Designing a minibinder against DinB

The starting design is an 87-residue helical minibinder that lays its first and third helices against a mostly helical patch of its target, the damage-inducible protein DinB from an unclassified Flavihumibacter.

Target sequence: MKQLLQDYATYHHWANQLLGQKIAEQDSALWTREIPVSFPSLHKTLTHIWDADRAWWNRLKKEPDTGPFPAFEGDIAEALGQLLVQNEQLIKWIADQEESQLNATLKYVNWKGIPFEQPIAHVLLHIFSHGSYHRGQLVNMLRALGVENIPQTDFIVWARMK

Starting design: GGDGDEDDEEAKEQAKPYIALSKRLIERSKKIIKSPKTSKKDKKELKKLLKKYKKAFEKAVKKGDPKKIKEAFYKLLELVTYFRAKQ

Here is the predicted structure of the unmutated complex.
């Protein structure tokens, strides 16, 4: 179990870096151009990945999650940079855990004050699957905006290079 | 195990994303300096720190040192984050 979680955390970082860099190199007007979907721009969708990851990371560290976060108004390179720093911290954190610690439960209270208890392994899988879901939306937005040469961020693409 | 020349080329390739992001953060810092939302005190401080951190970044890129490139990236990221929040 631990090795698979380490692999997926490394993939999550790689996929965020690869797709995020493609977005960051576009004209800044493209970052905020609206498309009628749940998170209606590249900027909003990328910052949502970071916000969700940040809340879960704070809970894993047993720190206040401080969400919901205010809308991020900074440059997309700043949001991507913060996300990549945190992804690296998560990789190191997983490597430092024993198998039994990854099977243990995380107790937390959501922003509505409702308590939850979840296996840490399920929290990690949620972080990774949530990232993959929204990266799929980013790919579709990039195509709708006419961006060419969009990188493939499928897990198996990363796994073949390993 | 590769030899030194091949390791240097791979290190430069691994550093490319951090180089690109650092260049973006440098440009963002310049925009913060020019913004009317940034106080005169913060403009002066940001100009001084940006000059220092940009020089360190350029030196790290010239050497192809991936650890130093990442360190320079983190400093530029910290710089932008701090001064943007003060606007």
């Amino acid at each position: 179990m631990k090795q698979l979680l380490q692999d997926y955390a490394t993939y999550h970082h790689w996929a965020n870096q690869l797709l995020g860099q493609k977005i960051a190199e576009q004209d800044s007007a493209l970052w905020t151009r609206e498309i009628p979907v749940s998170f209606p721009s590249l900027h909003k969708t990328l910052t949502h990945i970071w916000d969700a990851d940040r809340a879960w990371w704070n809970r894993l560290k047993k720190e206040p999650d401080t969400g919901p976060f205010p809308a991020f108004e900074g440059d997309i390179a700043e949001a991507l940079g913060q996300l990549l720093v945190q992804n690296e911290q998560l990789i190191k954190w997983i490597a430092d855990q024993e198998e039994s610690q990854l099977n243990a439960t995380l107790k937390y209270v959501n922003w509505k004050g409702i308590p939850f208890e979840q296996p840490i392994a399920h929290v990690l899988l949620h972080i990774f699957s949530h990232g993959s879901y929204h990266r799929g939306q980013l790919v579709n937005m990039l195509r709708a905006l006419g961006v060419e040469n969009i990188p493939q961020t499928d897990f198996i693409v990363w796994a073949r290079m390993k | 195990g590769g030899d030194g020349d091949e390791d240097d080329e791979e290190a430069k390739e691994q550093a490319k994303p951090y180089i690109a992001l650092s260049k973006r953060l440098i440009e963002r810092s310049k925009k913060i300096i020019k913004s009317p939302k940034t106080s005169k005190k913060d403009k002066k401080e940001l100009k001084k720190l940006l000059k220092k951190y940009k020089k360190a970044f350029e030196k790290a890129v010239k050497k192809g040192d991936p650890k130093k490139i990442k360190e320079a990236f983190y400093k530029l990221l910290e710089l932008v984050t701090y001064f943007r929040a003060k606007q």

On binder helix 1, Leu21 rests on target Ala77 and Leu80, while Arg24 hydrogen-bonds to the target backbone. Helix 3 runs from Lys70, paired with target Glu88, to Arg84, paired with target Glu78, with Phe73 and Leu77 covering target Gly81 in between. All complexes here are computed models, and the outcomes drawn from them are predictions, not measurements. Each candidate is made from, and compared with, the current lead, the best design so far.

Candidate 1. Q: Binder Pro17 lies against target Gln17, while Arg24 hydrogen-bonds to the backbone of target Ala24, Glu25 and Gln26 and touches Ala77. What do P17V and R24P do together? A: Predicted binding is greatly improved, and this becomes the current lead. Val17 reaches target Gln21 as well as Gln17, and Pro24 gives up the hydrogen bonds to sit against target Trp31 and Ala77. Better nonpolar packing may be responsible, but neither substitution can be credited alone.

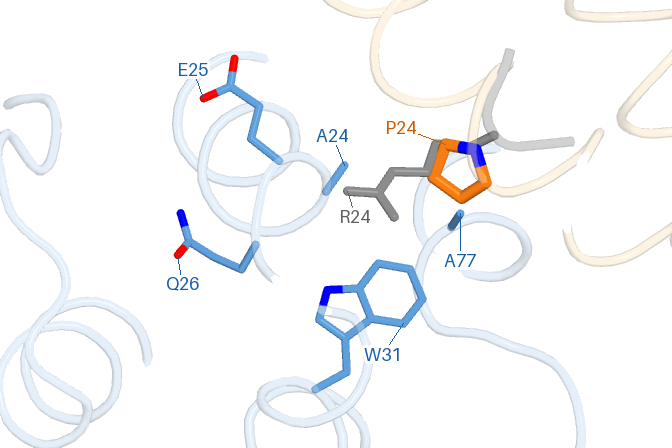
R24P near target Ala24, Trp31 and Ala77, with the old side chain gray, the new one orange and target residues blue. Each close-up shows one of several predicted models, with close polar atoms joined by dashes; the text counts only contacts that most of the models share.

Candidate 2. Q: What follows from K16R and T81I, given that binder Lys16 grazes target Gln21 and Thr81 hydrogen-bonds to target Glu78 and Gln82? A: Predicted binding is sharply reduced, and no reliable bound arrangement emerges. Isoleucine lacks threonine's hydroxyl, so lost hydrogen bonds are a plausible cause, though K16R may contribute.

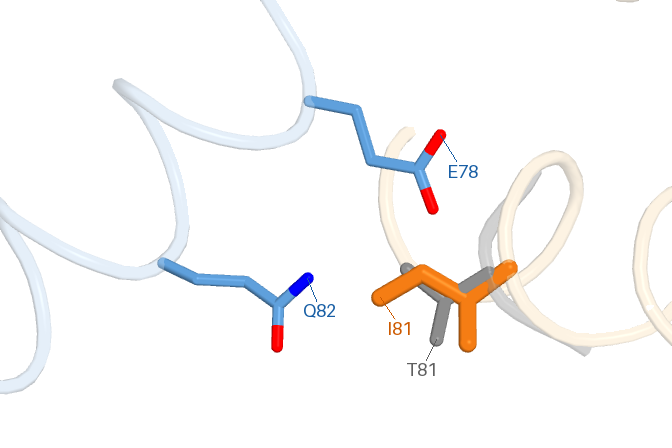
T81I beside target Glu78 and Gln82.

Candidate 3. Q: Binder Val17 contacts target Gln17 and Gln21, and Phe73 covers target Gly81. How do V17A and F73Q fare? A: They leave predicted binding greatly reduced and the binder's placement uncertain. Glycine leaves an open helix surface that an aromatic ring can cover, and both substitutions probably remove useful nonpolar contact.

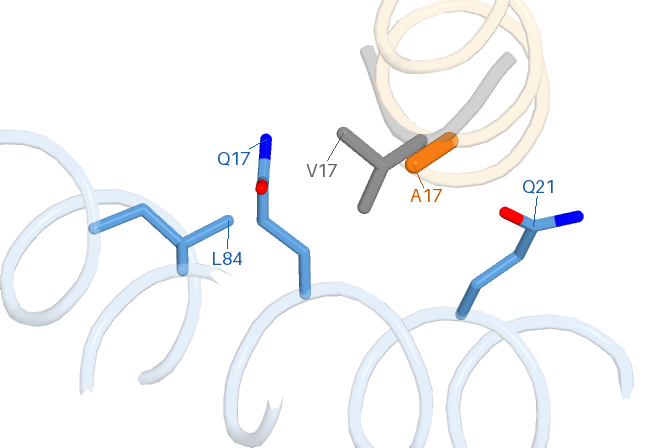
V17A laid onto the earlier design's pose, with target Gln17, Gln21 and Leu84.

Candidate 4. Q: Binder Gln14 only brushes target Gln17. Does Q14G matter? A: Predicted binding is improved, and Gly14 is carried forward. The glycine itself still hardly meets Gln17, but binder Val17 gains a backbone hydrogen bond with target Gln21. Removing the side chain may let this stretch of helix settle differently.

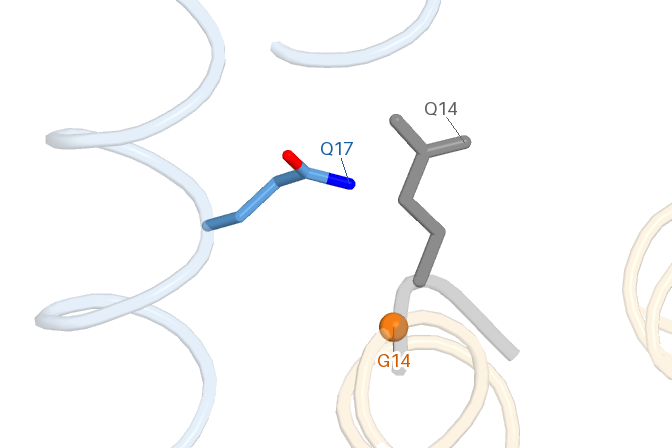
Q14G near target Gln17.

Candidate 5. Q: Binder Pro24 sits against target Trp31 and Ala77, while Arg84 lies across target Phe72, Gly74 and Glu78, forming a salt bridge with the last. What happens with P24R and R84K? A: Predicted binding is strongly reduced. Without a dependable model of the complex, contacts cannot say why. Lysine keeps the charge but lacks arginine's flat guanidinium group, which may matter against the target loop.

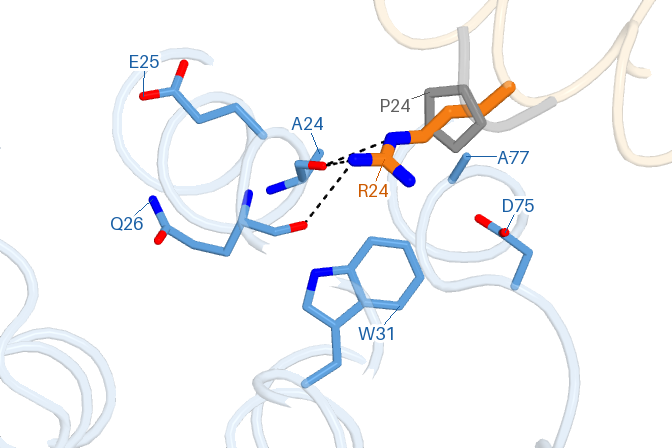
P24R with target Ala24, Gln26, Trp31 and Ala77.

Candidate 6. Q: What about K16L and L77V, where binder Lys16 skims target Gln21 and Leu77 nestles against target Glu78, Gly81 and Gln82? A: The result is greatly reduced predicted binding. Leu16 stays peripheral, Val77 scarcely reaches target Glu78 and Gln82, and binder Val17 loses its backbone hydrogen bond. Valine is probably too short to fill the space over target Gly81, although it is not tested alone.

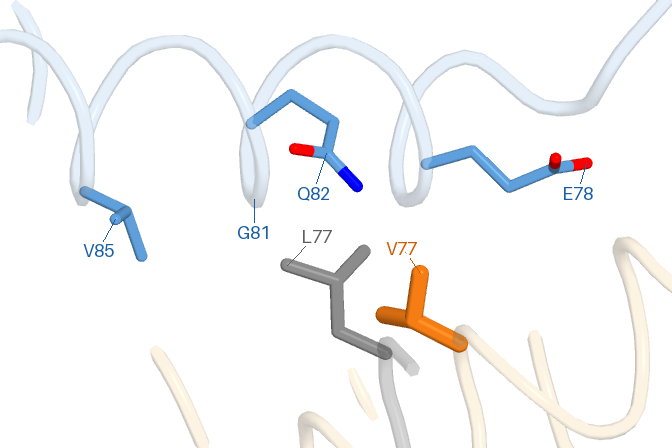
L77V facing target Glu78, Gly81, Gln82 and Val85.

Candidate 7. Q: Binder Lys70 forms a salt bridge with target Glu88, and Arg84 forms one with target Glu78 while leaning on the neighboring loop. What comes of exchanging them through K70R and R84K? A: Predicted binding is severely reduced, with no trustworthy docked position. Both charges are preserved, which suggests that side-chain shape matters at one or both sites.

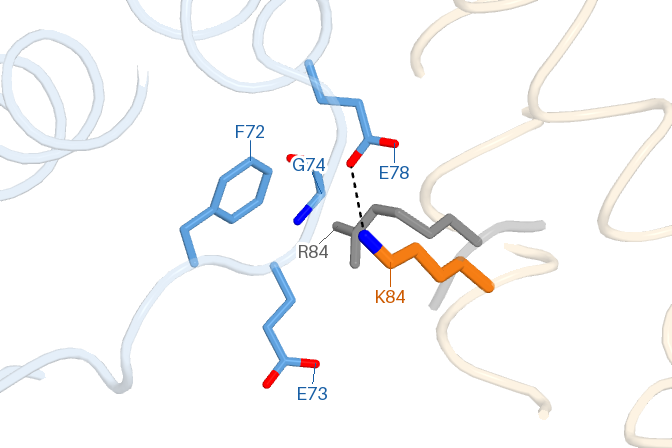
R84K beside target Phe72, Glu73, Gly74 and Glu78.

Candidate 8. Q: Binder Pro24 touches target Trp31 and Ala77, and Tyr74 rests on target Val85 and hydrogen-bonds to Glu88. Where do P24R and Y74K take the design? A: Predicted binding is improved, and both enter the current lead. Arg24 keeps proline's partners and hydrogen-bonds to the backbone of target Ala24 and Gln26. Lys74 retains the Val85 contact and forms a salt bridge with target Glu88, against which binder Lys70 now also packs, while binder Leu25 loosens. The new polar interactions plausibly explain the gain. Since Arg24 is acceptable here, suspicion for candidate 5 falls on R84K.

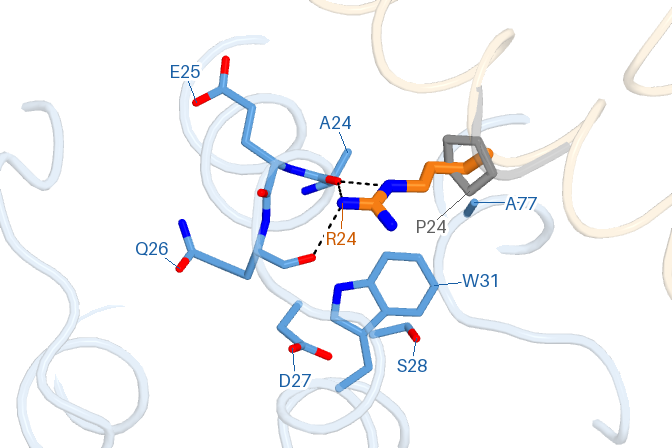
P24R among target Ala24, Gln26, Ser28, Trp31 and Ala77.

Candidate 9. Q: Binder Leu25 now only grazes target Ala77 and Glu78, and Ile32 has no lasting target contact. What do L25F and I32L bring? A: Predicted binding is essentially unchanged, so the current lead stays. Phe25 presses against both target residues, but contacts made by binder Val17, Lys74 and Val80 lapse, perhaps cancelling the gain.

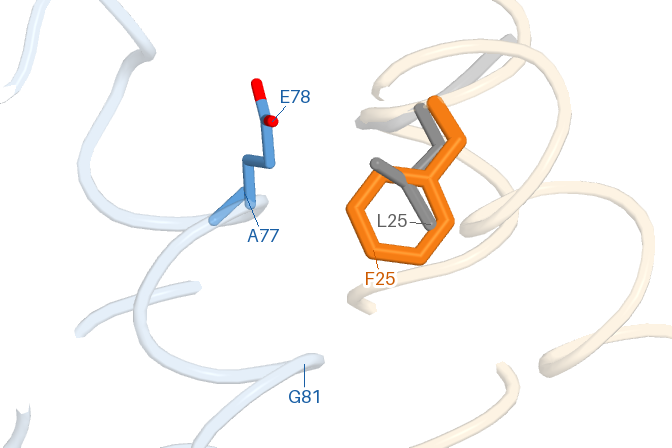
L25F near target Ala77, Glu78 and Gly81.

Candidate 10. Q: Binder Arg84 still spans target Phe72, Gly74 and Glu78. What does R84K do alone? A: By itself it leaves predicted binding greatly reduced. Lys84 keeps the salt bridge but loses the packing, and binder Thr81 loses its hydrogen bond to target Glu78. A new salt bridge from binder Arg28 to that glutamate does not compensate. Arginine's broad end apparently matters beyond its charge, and its loss could account for candidates 5 and 7.

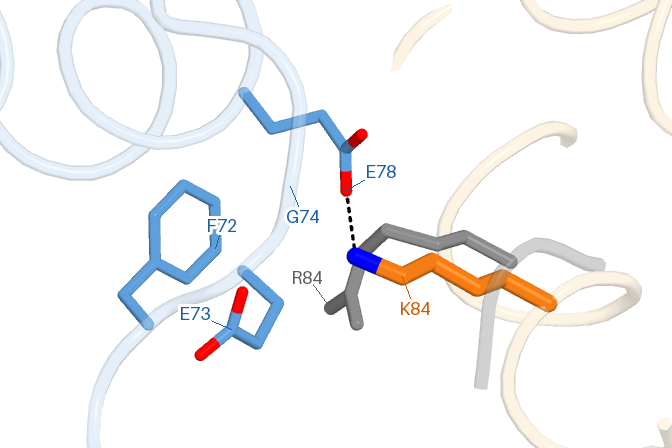
R84K with target Phe72, Gly74 and Glu78.

Candidate 11. Q: With binder Leu25 brushing target Ala77 and Glu78, and Val80 resting against that glutamate, how do L25I and V80M fare? A: Predicted binding is reduced. Ile25 makes no steady contact, Met80 still meets target Glu78, and binder Arg84 slips off target Phe72. The longer methionine may disturb Arg84 a helical turn away, though the two substitutions cannot be separated.

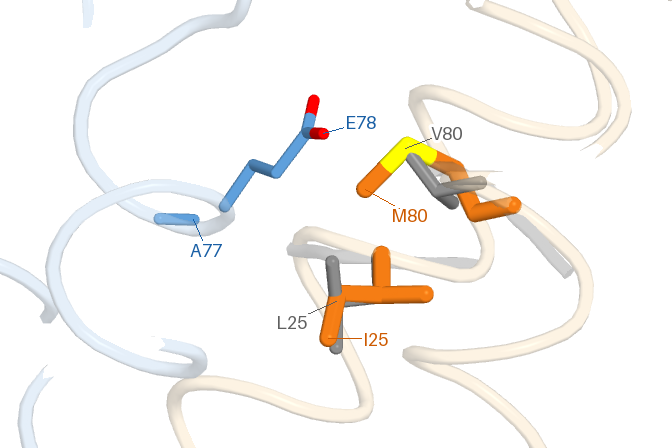
V80M and L25I beside target Ala77 and Glu78.

Candidate 12. Q: Binder Leu21 lies on target Ala77 and Leu80, while Arg24 engages the target backbone, Trp31 and Ala77. What is the effect of L21N and R24N? A: Predicted binding is heavily reduced, and the model finds no convincing placement. Short, polar asparagine probably suits the nonpolar patch poorly at position 21, and may supply too little packing at 24.

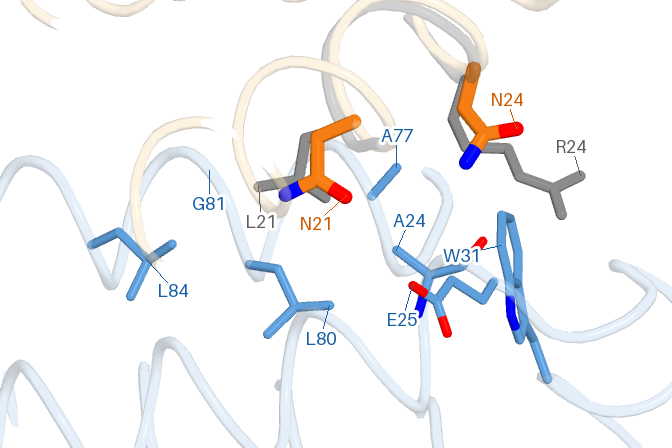
R24N and L21N laid onto the earlier design's pose, with target Ala24, Trp31, Ala77 and Leu80.

Candidate 13. Q: Neither Gly64, in a binder loop, nor Glu71, in helix 3, steadily touches the target. Do G64D and E71S make a difference? A: Predicted binding is about the same, and neither is kept. Both new residues remain off the interface, which likely explains this, although binder Val17 loses its backbone hydrogen bond.

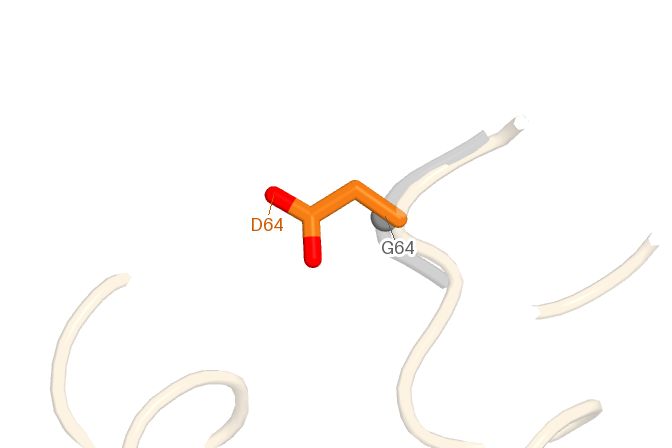
G64D, with no target residue near enough to draw.

Candidate 14. Q: Binder Lys41, in helix 2, and Ala85, in helix 3, have no regular target partners. What happens with K41A and A85E? A: The pair leaves predicted binding practically unchanged, and the current lead stands. Neither new side chain engages the target, and losing the contact between binder Val80 and target Glu78 seems to cost little.

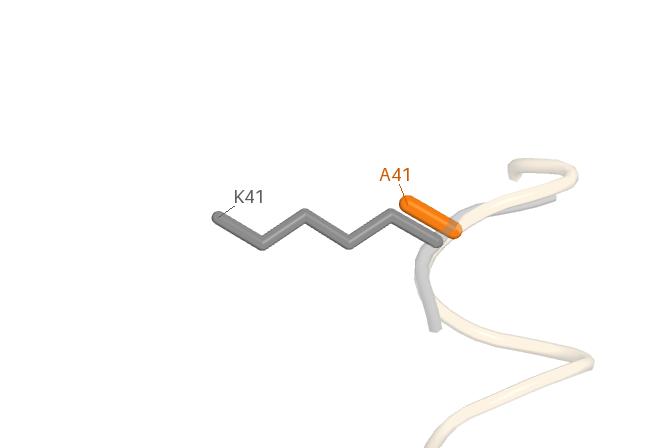
K41A, with no target residue within drawing range.

Candidate 15. Q: Binder Leu25 lightly touches target Ala77 and Glu78. How does L25F behave on its own? A: Predicted binding is again effectively unchanged, and the substitution is set aside. The ring packs against both residues, while binder Lys74, Val80 and Arg84 lose packing with target Val85, Glu78 and Phe72, respectively. Extra bulk here appears to trade one contact for another.

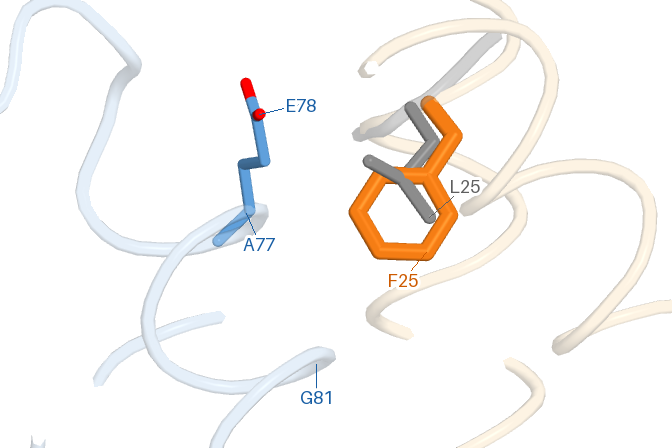
L25F facing target Ala77, Glu78 and Gly81.

The best design overall is candidate 8, which carries Q14G, P17V and Y74K, with Arg24 restored. Its predicted binding is greatly improved over the start, and its interface is modeled with confidence.

Final design: GGDGDEDDEEAKEGAKVYIALSKRLIERSKKIIKSPKTSKKDKKELKKLLKKYKKAFEKAVKKGDPKKIKEAFKKLLELVTYFRAKQ

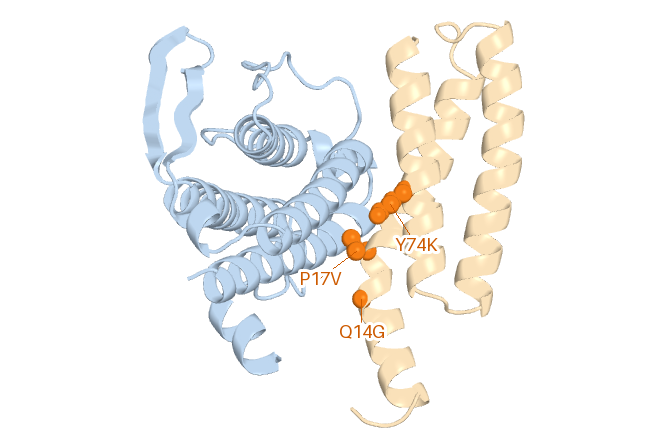
The final complex, with the target pale blue, the binder pale orange and side chains that differ from the start as orange spheres.

The predictions favor a binder with positive charges at both ends of helix 3's contact face and nonpolar side chains between them. Lys70 and Lys74 pair with target Glu88, while Arg84 both pairs with target Glu78 and covers the adjacent loop. In between, the models prefer bulky Phe73 and Leu77 over target Gly81, and Thr81's hydroxyl toward target Glu78 and Gln82. On helix 1 they favor glycine at 14, valine at 17, leucine at 21 against target Ala77 and Leu80, and a residue at 24 that reaches target Trp31, as arginine and proline both can.

Lysine at 84 is the clearest thing to avoid. Paired substitutions also argue against shrinking the nonpolar contact residues, making them polar, or removing the hydroxyl at 81. Added bulk at 25 and the changes tried away from the interface offer no predicted gain.